A phenylalanine on a β-strand, offering a binder both its ring and its backbone, marks this site on the allosteric (dimerisation) domain of a 2-isopropylmalate synthase LeuA protein from Mycobacteriaceae. The binder is a helical 93-residue minibinder. All structures and binding effects described here are computed predictions, not laboratory measurements.

Target sequence: MSIHTLSFTANTLTPLPRGLREQAREMSWDDFLAAYGHTAGPLELIGWECTDTSRRFGPQVRSFAATVRHADGLAVWSATATGSIAALTDMLYQRGFGLEMLNFHQLQMGRDIVTFIRGTDGTRDEWAMAWAEDGTQSALRAVIACANRLAR

Starting binder: PPMGRFEALLDLVDGLAPFVEAGDIDGIRRYIEENYGETPSDALVEALFEYIANADTSEEVALRLMSDEEGDDEELVAIGEEAIRIVDAYQRR

Folding the sequences together gives this model.
Amino acid sequence: MSIHTLSFTANTLTPLPRGLREQAREMSWDDFLAAYGHTAGPLELIGWECTDTSRRFGPQVRSFAATVRHADGLAVWSATATGSIAALTDMLYQRGFGLEMLNFHQLQMGRDIVTFIRGTDGTRDEWAMAWAEDGTQSALRAVIACANRLAR
Amino acid sequence: PPMGRFEALLDLVDGLAPFVEAGDIDGIRRYIEENYGETPSDALVEALFEYIANADTSEEVALRLMSDEEGDDEELVAIGEEAIRIVDAYQRR
């Protein structure tokens, strides 16, 4: 079963985060995916790299690089952080797309890991959704989708 | 960069790691009391010990505490909500 074949209206809304259930009740699954899925905008995450993914807890930071399509071209953004999501949010703040993550929600739908994130820029809150077969990629895409929605 | 809820949870988890490595559950309670000004529930202290001991990264634990899943055990949801309240309250000071 893939995310495109699942219908939340035929099943319980329990898999969705609480903050989206009331709105999803008013929509078909196709409309929900169109409204929230991989929201396009000024940002597209093209590539992601970490030089050391084996580290454990502590103040040890890792180096991350994102290849991002922004405006008229590709750029490489970098940050040091304790994890991938922390690195991306730091890159976004440095580039003027700052957001604070307020909620995080992941679930498995077939081969896909679906991530929902609620984020804020201090004036507005937005839910965003993305998916990938990898949990980290799924989360990074959801953060980008959230930044795009906040930028509208 | 501004400190948000996610980053505050990361700081909490990173601060607790040495106590978990030492097997010092009471140290978790003291750390939260001393650094956040809150008395954590026994359930939260035990969950933080378990989550940190069984995770690969601080990010994994912070994300688990932020999970918005109604289908989870009500106690697990309450644990995440308590951790969030503690860090949110600290941020408002």

Replacements are always in the binder, and each candidate is compared with its parent, the best design up to that point.

## Candidate 1

p.Glu59Lys changes a helix 4 glutamate that rests against target Gly83 and Ile85 and hydrogen-bonds to the backbone of Ser84, Ile85 and Ala86. The candidate ranks far worse. It cannot be placed reliably on the target. Those residues begin a helix, whose exposed amides probably welcome a carboxylate and disfavor a positive charge.

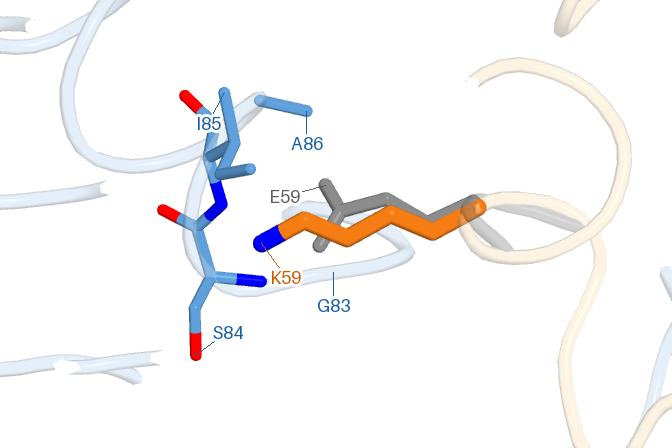
p.Glu59Lys overlaid on the parent's pose, with the old side chain gray, the new one orange and target Gly83 to Ala86 blue. These views use one predicted model apiece and draw its polar contacts as dashes; a bond that most other predictions lack is treated as absent in the text.

## Candidate 2

p.Val13Leu + p.Ser67His alters a helix 1 valine lying against target Phe57 and a helix 4 serine grazing target Phe104. The modelled interface improves, making this the parent. Leu13 only brushes Phe57, whereas His67 settles against target Phe104 and His105 and hydrogen-bonds to the Gln106 backbone. Histidine's longer reach plausibly helps, though neither replacement is tested alone.

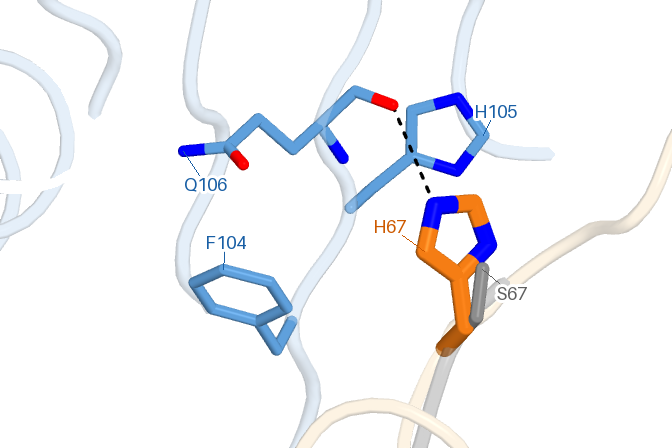
p.Ser67His beside target Phe104, His105 and Gln106.

## Candidate 3

p.His67Tyr exchanges that histidine, which contacts target Phe104 to Gln106, for a larger aromatic residue. It underperforms in silico. Tyr67 keeps the same contacts, while binder Leu63 reaches target Met101 and binder Arg5 loses its hydrogen bond to target Leu102. The bigger ring may shift the binder's seating.

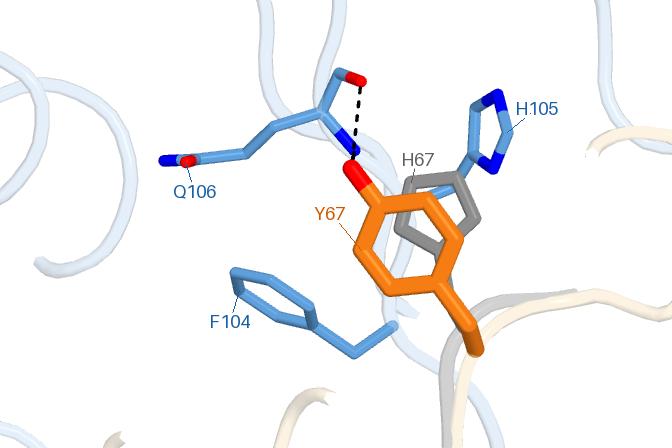
p.His67Tyr with target Phe104, His105 and Gln106.

## Candidate 4

p.Ser58Leu + p.His67Ser replaces a helix 4 serine touching target Phe57 and the histidine lying along target Phe104 to Gln106. The pair is computed to be unfavorable. Leu58 skims target Gln60, Ser67 hardly reaches the strand, and several binder residues leave Phe57. Either loss of packing could outweigh a new salt bridge from binder Asp72 to target Arg21.

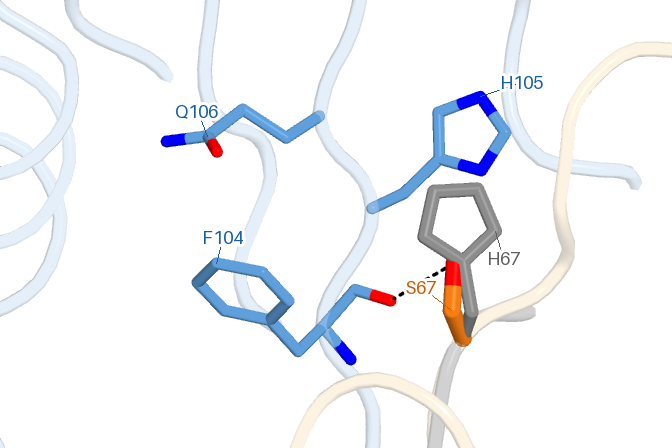
p.His67Ser next to target Phe104, His105 and Gln106.

## Candidate 5

p.Glu59Asp + p.Glu69Asn shortens the glutamate capping target Ser84 to Ala86 and neutralizes another in helix 4 that grazes target Arg18 and His105. The modelled interface deteriorates sharply. Asp59 retains the backbone hydrogen bonds, but both it and binder Leu63 lose their packing against target Ile85. Asn69 just brushes Arg18. Aspartate may be too short to cap and pack together, although Asn69 could share the blame.

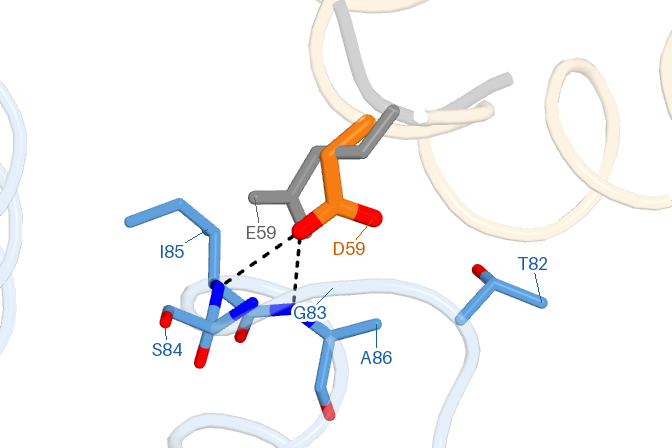
p.Glu59Asp with target Thr82 to Ala86.

## Candidate 6

p.Glu7Thr + p.Gln91Leu changes a helix 1 glutamate lightly touching target Thr89 and a helix 5 glutamine with no lasting contact. This candidate ranks better and becomes the parent. The Thr7 backbone hydrogen-bonds to target Glu100, while Leu91 stays off the interface. A backbone bond needs no particular side chain, so the contacts leave the gain largely unexplained.

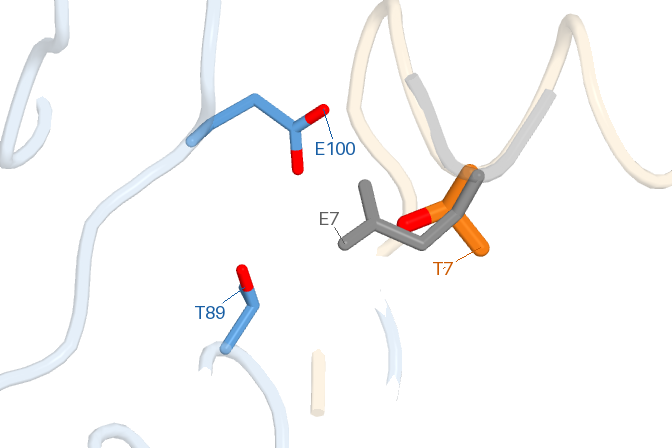
p.Glu7Thr near target Thr89 and Glu100.

## Candidate 7

p.Glu69Val replaces a glutamate in only marginal contact with target Arg18, Arg21 and His105. The result outperforms the parent in silico and is carried forward. The Val69 backbone hydrogen-bonds to Arg18, as binder Asp68 gives up its bond there. Binder Leu10 and Ser58 gain contact with target Thr82, and binder Met66 with target Asn103, suggesting a benefit from broader reseating.

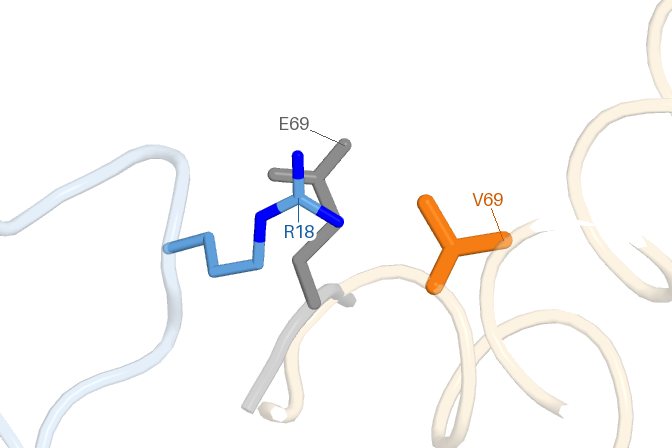
p.Glu69Val beside target Arg18.

## Candidate 8

In p.Glu70Arg + p.Val77Ser, the outgoing helix 4 glutamate lies against target Pro17 and His105 and hydrogen-bonds to Asn103 and the Arg18 and Gly19 backbone. The helix 5 valine leans on Arg18. A much weaker binder is expected. Arg70 lies instead against target Thr14 and Pro15, and Ser77 makes no stable contact. Losing the carboxylate's hold on the backbone is the likely main cost.

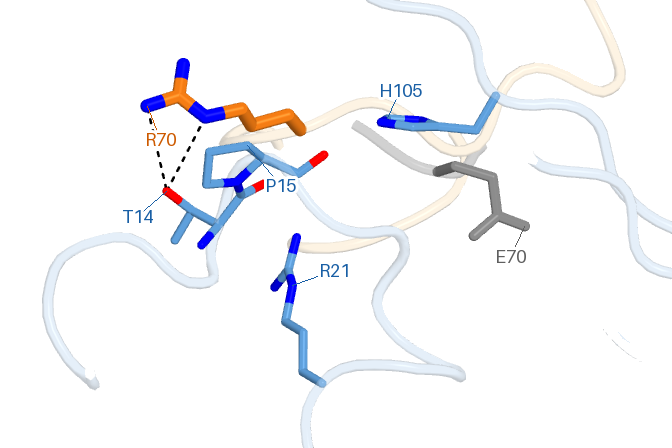
p.Glu70Arg with target Thr14, Pro15, Arg21 and His105, the parent overlaid on the new pose.

## Candidate 9

p.Thr7Ala trims the residue whose backbone bonds to target Glu100. The ranking is essentially unchanged, and the parent stays. Ala7 has no persistent contact, so that bond appears dispensable.

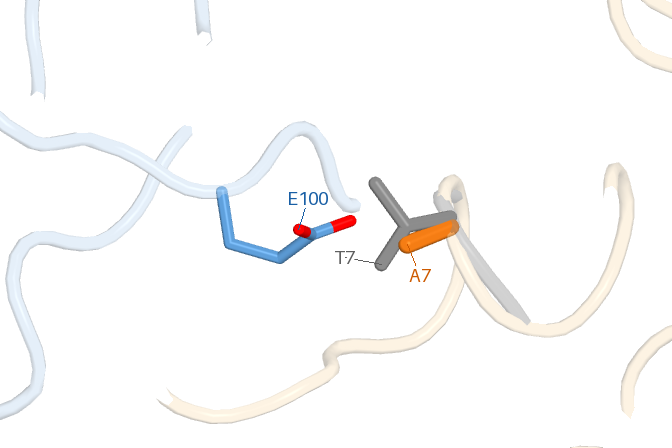
p.Thr7Ala near target Glu100.

## Candidate 10

p.Pro2Val + p.Glu70Val replaces a loop proline resting on target Tyr93 and the glutamate bonded to target Arg18, Gly19 and Asn103. The combination is computed to be strongly unfavorable. Val2 still meets Tyr93, though binder Pro1 no longer does. Val70 touches target Pro15 and His105, but such packing probably cannot substitute for the glutamate's hydrogen bonds.

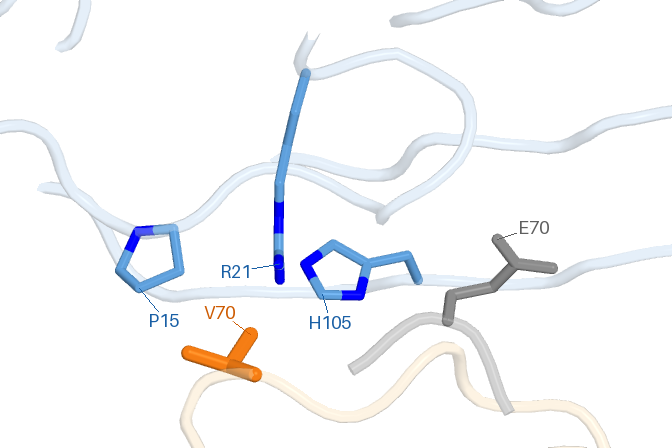
p.Glu70Val with target Pro15, Arg21 and His105, the parent overlaid on the new pose.

## Candidate 11

p.Thr7Phe + p.Leu65Ile changes the threonine bonded to target Glu100 and a helix 4 leucine without regular target contact. The candidate ranks about level with the parent, which is retained. Phe7 lies against target Ala86 and Thr89, Ile65 remains uninvolved, and binder Arg5 takes up a backbone bond to Glu100. Position 7 seems tolerant of very different sizes.

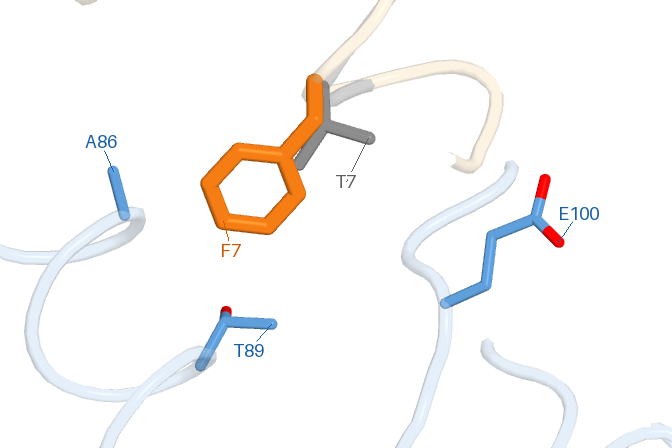
p.Thr7Phe with target Ala86, Thr89 and Glu100.

## Candidate 12

p.Asp72Glu + p.Val77Glu alters a loop aspartate salt-bridged to target Arg21 and the valine against target Arg18. Performance in silico is about the same, so neither is kept. Glu72 preserves the bridge and touches target Thr14, while Glu77 pairs with Arg18. Binder Glu70 loses backbone bonding to target Arg18 and Gly19, which may cancel these gains.

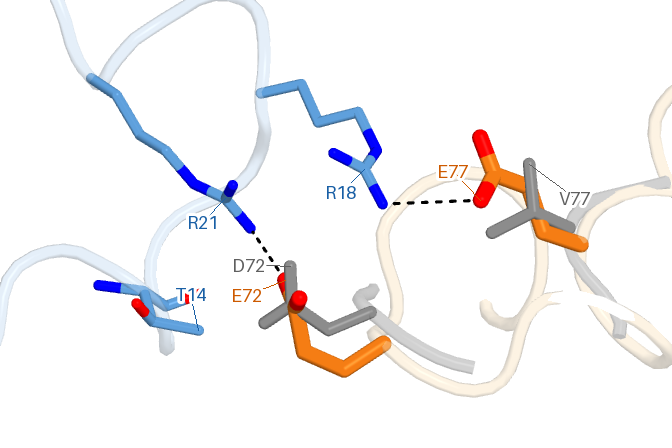
p.Asp72Glu + p.Val77Glu with target Thr14, Arg18 and Arg21.

## Candidate 13

p.Arg5Ile + p.Met66Val replaces a helix 1 arginine that contacts target Leu102 and bonds to its backbone, and a helix 4 methionine spanning target Met101 to Asn103. The modelled interface deteriorates greatly. Ile5 and Val66 merely graze the strand, and binder Phe6 leaves target Ile85 and Ala86. Short, branched side chains probably lack the reach, though their separate costs are unknown.

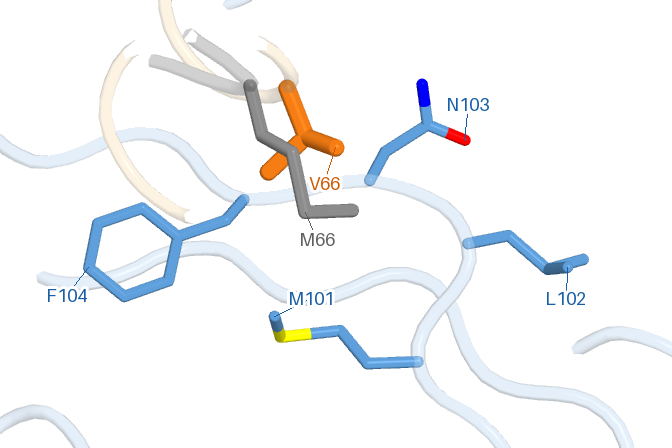
p.Met66Val along target Met101 to Phe104.

## Candidate 14

p.Glu59Phe + p.Asp72Gln removes the carboxylates that cap target Ser84 to Ala86 and pair with target Arg21. This design ranks far below the parent. Phe59 still lies against target Gly83 and Ile85 but cannot cap the helix, and Gln72 trades the salt bridge for a bond to the target Thr14 backbone. Packing alone seems insufficient at position 59, although both replacements may contribute.

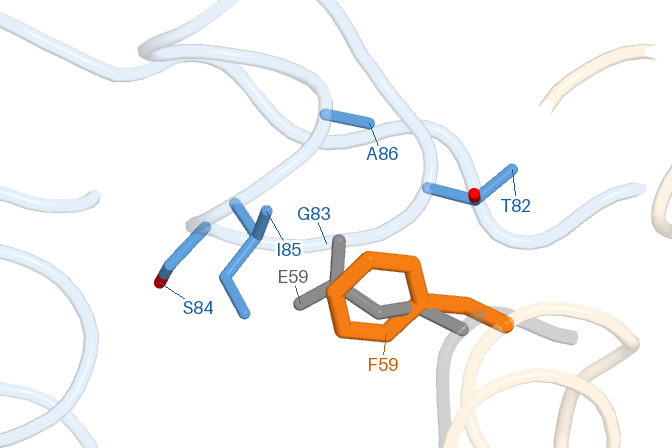
p.Glu59Phe with target Thr82 to Ala86.

## Candidate 15

p.Ser58Asn + p.Glu59Arg changes the serine now hydrogen-bonded to target Thr82 and the capping glutamate beside it. The pair underperforms badly in silico. Asn58 has no sustained contact, and Arg59 retains only target Gly83. As with lysine, positive charge probably suits the start of this helix poorly.

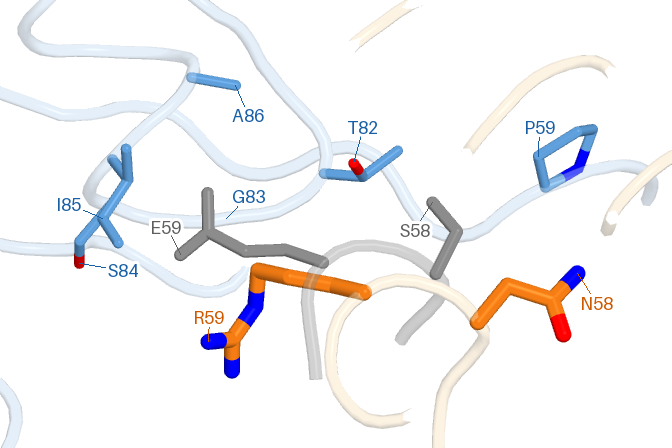
p.Ser58Asn + p.Glu59Arg with target Pro59 and Thr82 to Ala86.

## Candidate 16

p.Glu59Leu alone puts a nonpolar side chain where glutamate bonds to target Ser84 to Ala86. It is expected to be a far weaker binder. Leu59 touches just target Gly83, and binder Leu10 and Ser58 part from target Thr82. With no positive charge introduced, this suggests that losing the glutamate is itself costly.

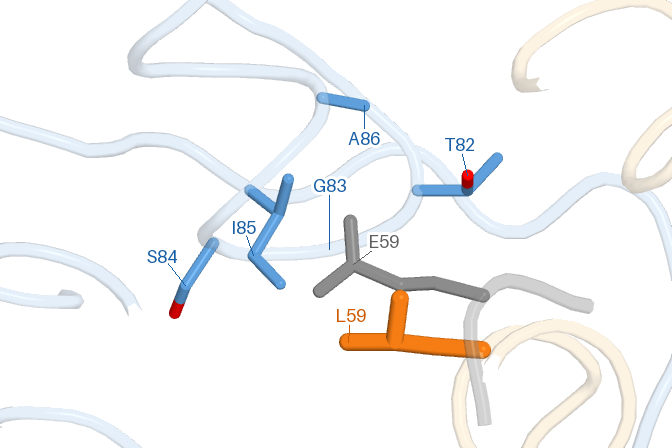
p.Glu59Leu beside target Thr82 to Ala86.

## Candidate 17

p.Glu70Arg, this time alone, reverses the charge of the residue bonded to target Arg18, Gly19 and Asn103. The replacement is computed to be highly unfavorable. Arg70 contacts only target Pro15, and binder contacts with target Thr82 lapse. Arginine presumably cannot accept the hydrogen bonds that glutamate does, and may be repelled by nearby target arginines.

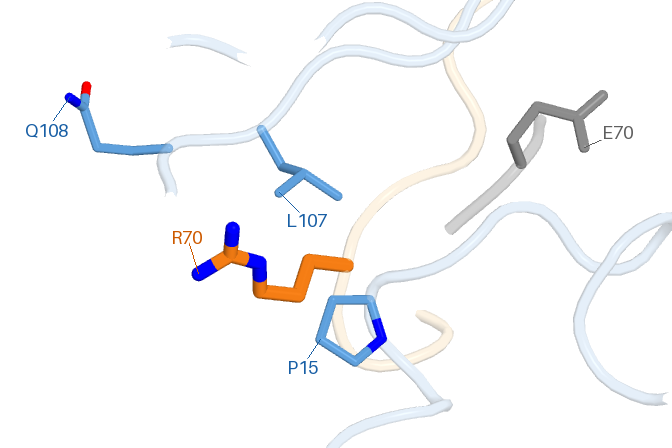
p.Glu70Arg with target Pro15, Leu107 and Gln108, the parent overlaid on the new pose.

## The resulting design

Candidate 7 is the best overall. It carries p.Glu7Thr + p.Val13Leu + p.Ser67His + p.Glu69Val + p.Gln91Leu, ranks far better than the start and has a confidently predicted interface.

Final sequence: PPMGRFTALLDLLDGLAPFVEAGDIDGIRRYIEENYGETPSDALVEALFEYIANADTSEEVALRLMHDVEGDDEELVAIGEEAIRIVDAYLRR

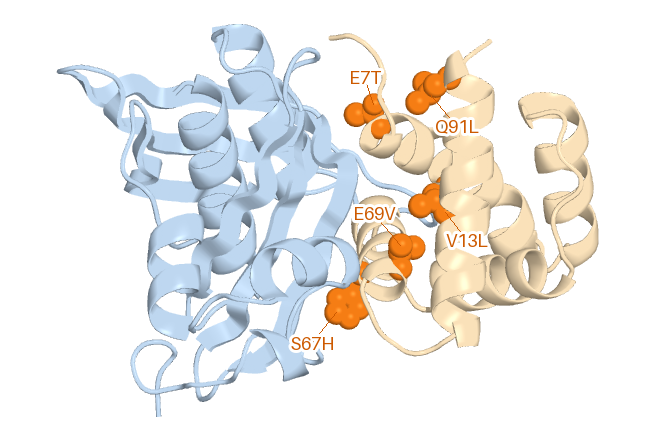
The final complex, with the target pale blue, the binder pale orange and side chains differing from the start as orange spheres.

## What the target wants

The predictions favor glutamates at binder positions 59 and 70, each addressing target backbone. Glu59 caps target Ser84 to Ala86 while lying against Ile85, and Glu70 holds target Arg18 and Gly19. Every candidate that alters either ranks far worse, so basic and nonpolar residues are best avoided there, and even aspartate at 59 is doubtful.

Along the target strand from Met101 to Gln106, the models favor side chains with reach: binder Arg5, Met66 and His67, with histidine preferred over tyrosine. Shortening positions 5 and 66 together is strongly disfavored. Binder Phe6 and Leu63 supply nonpolar packing around target Ile85, and valine is favored over glutamate at binder position 69. Position 7 accepts small or large uncharged residues, while an added salt bridge at the rim brings no predicted gain in a design that also loosens Glu70.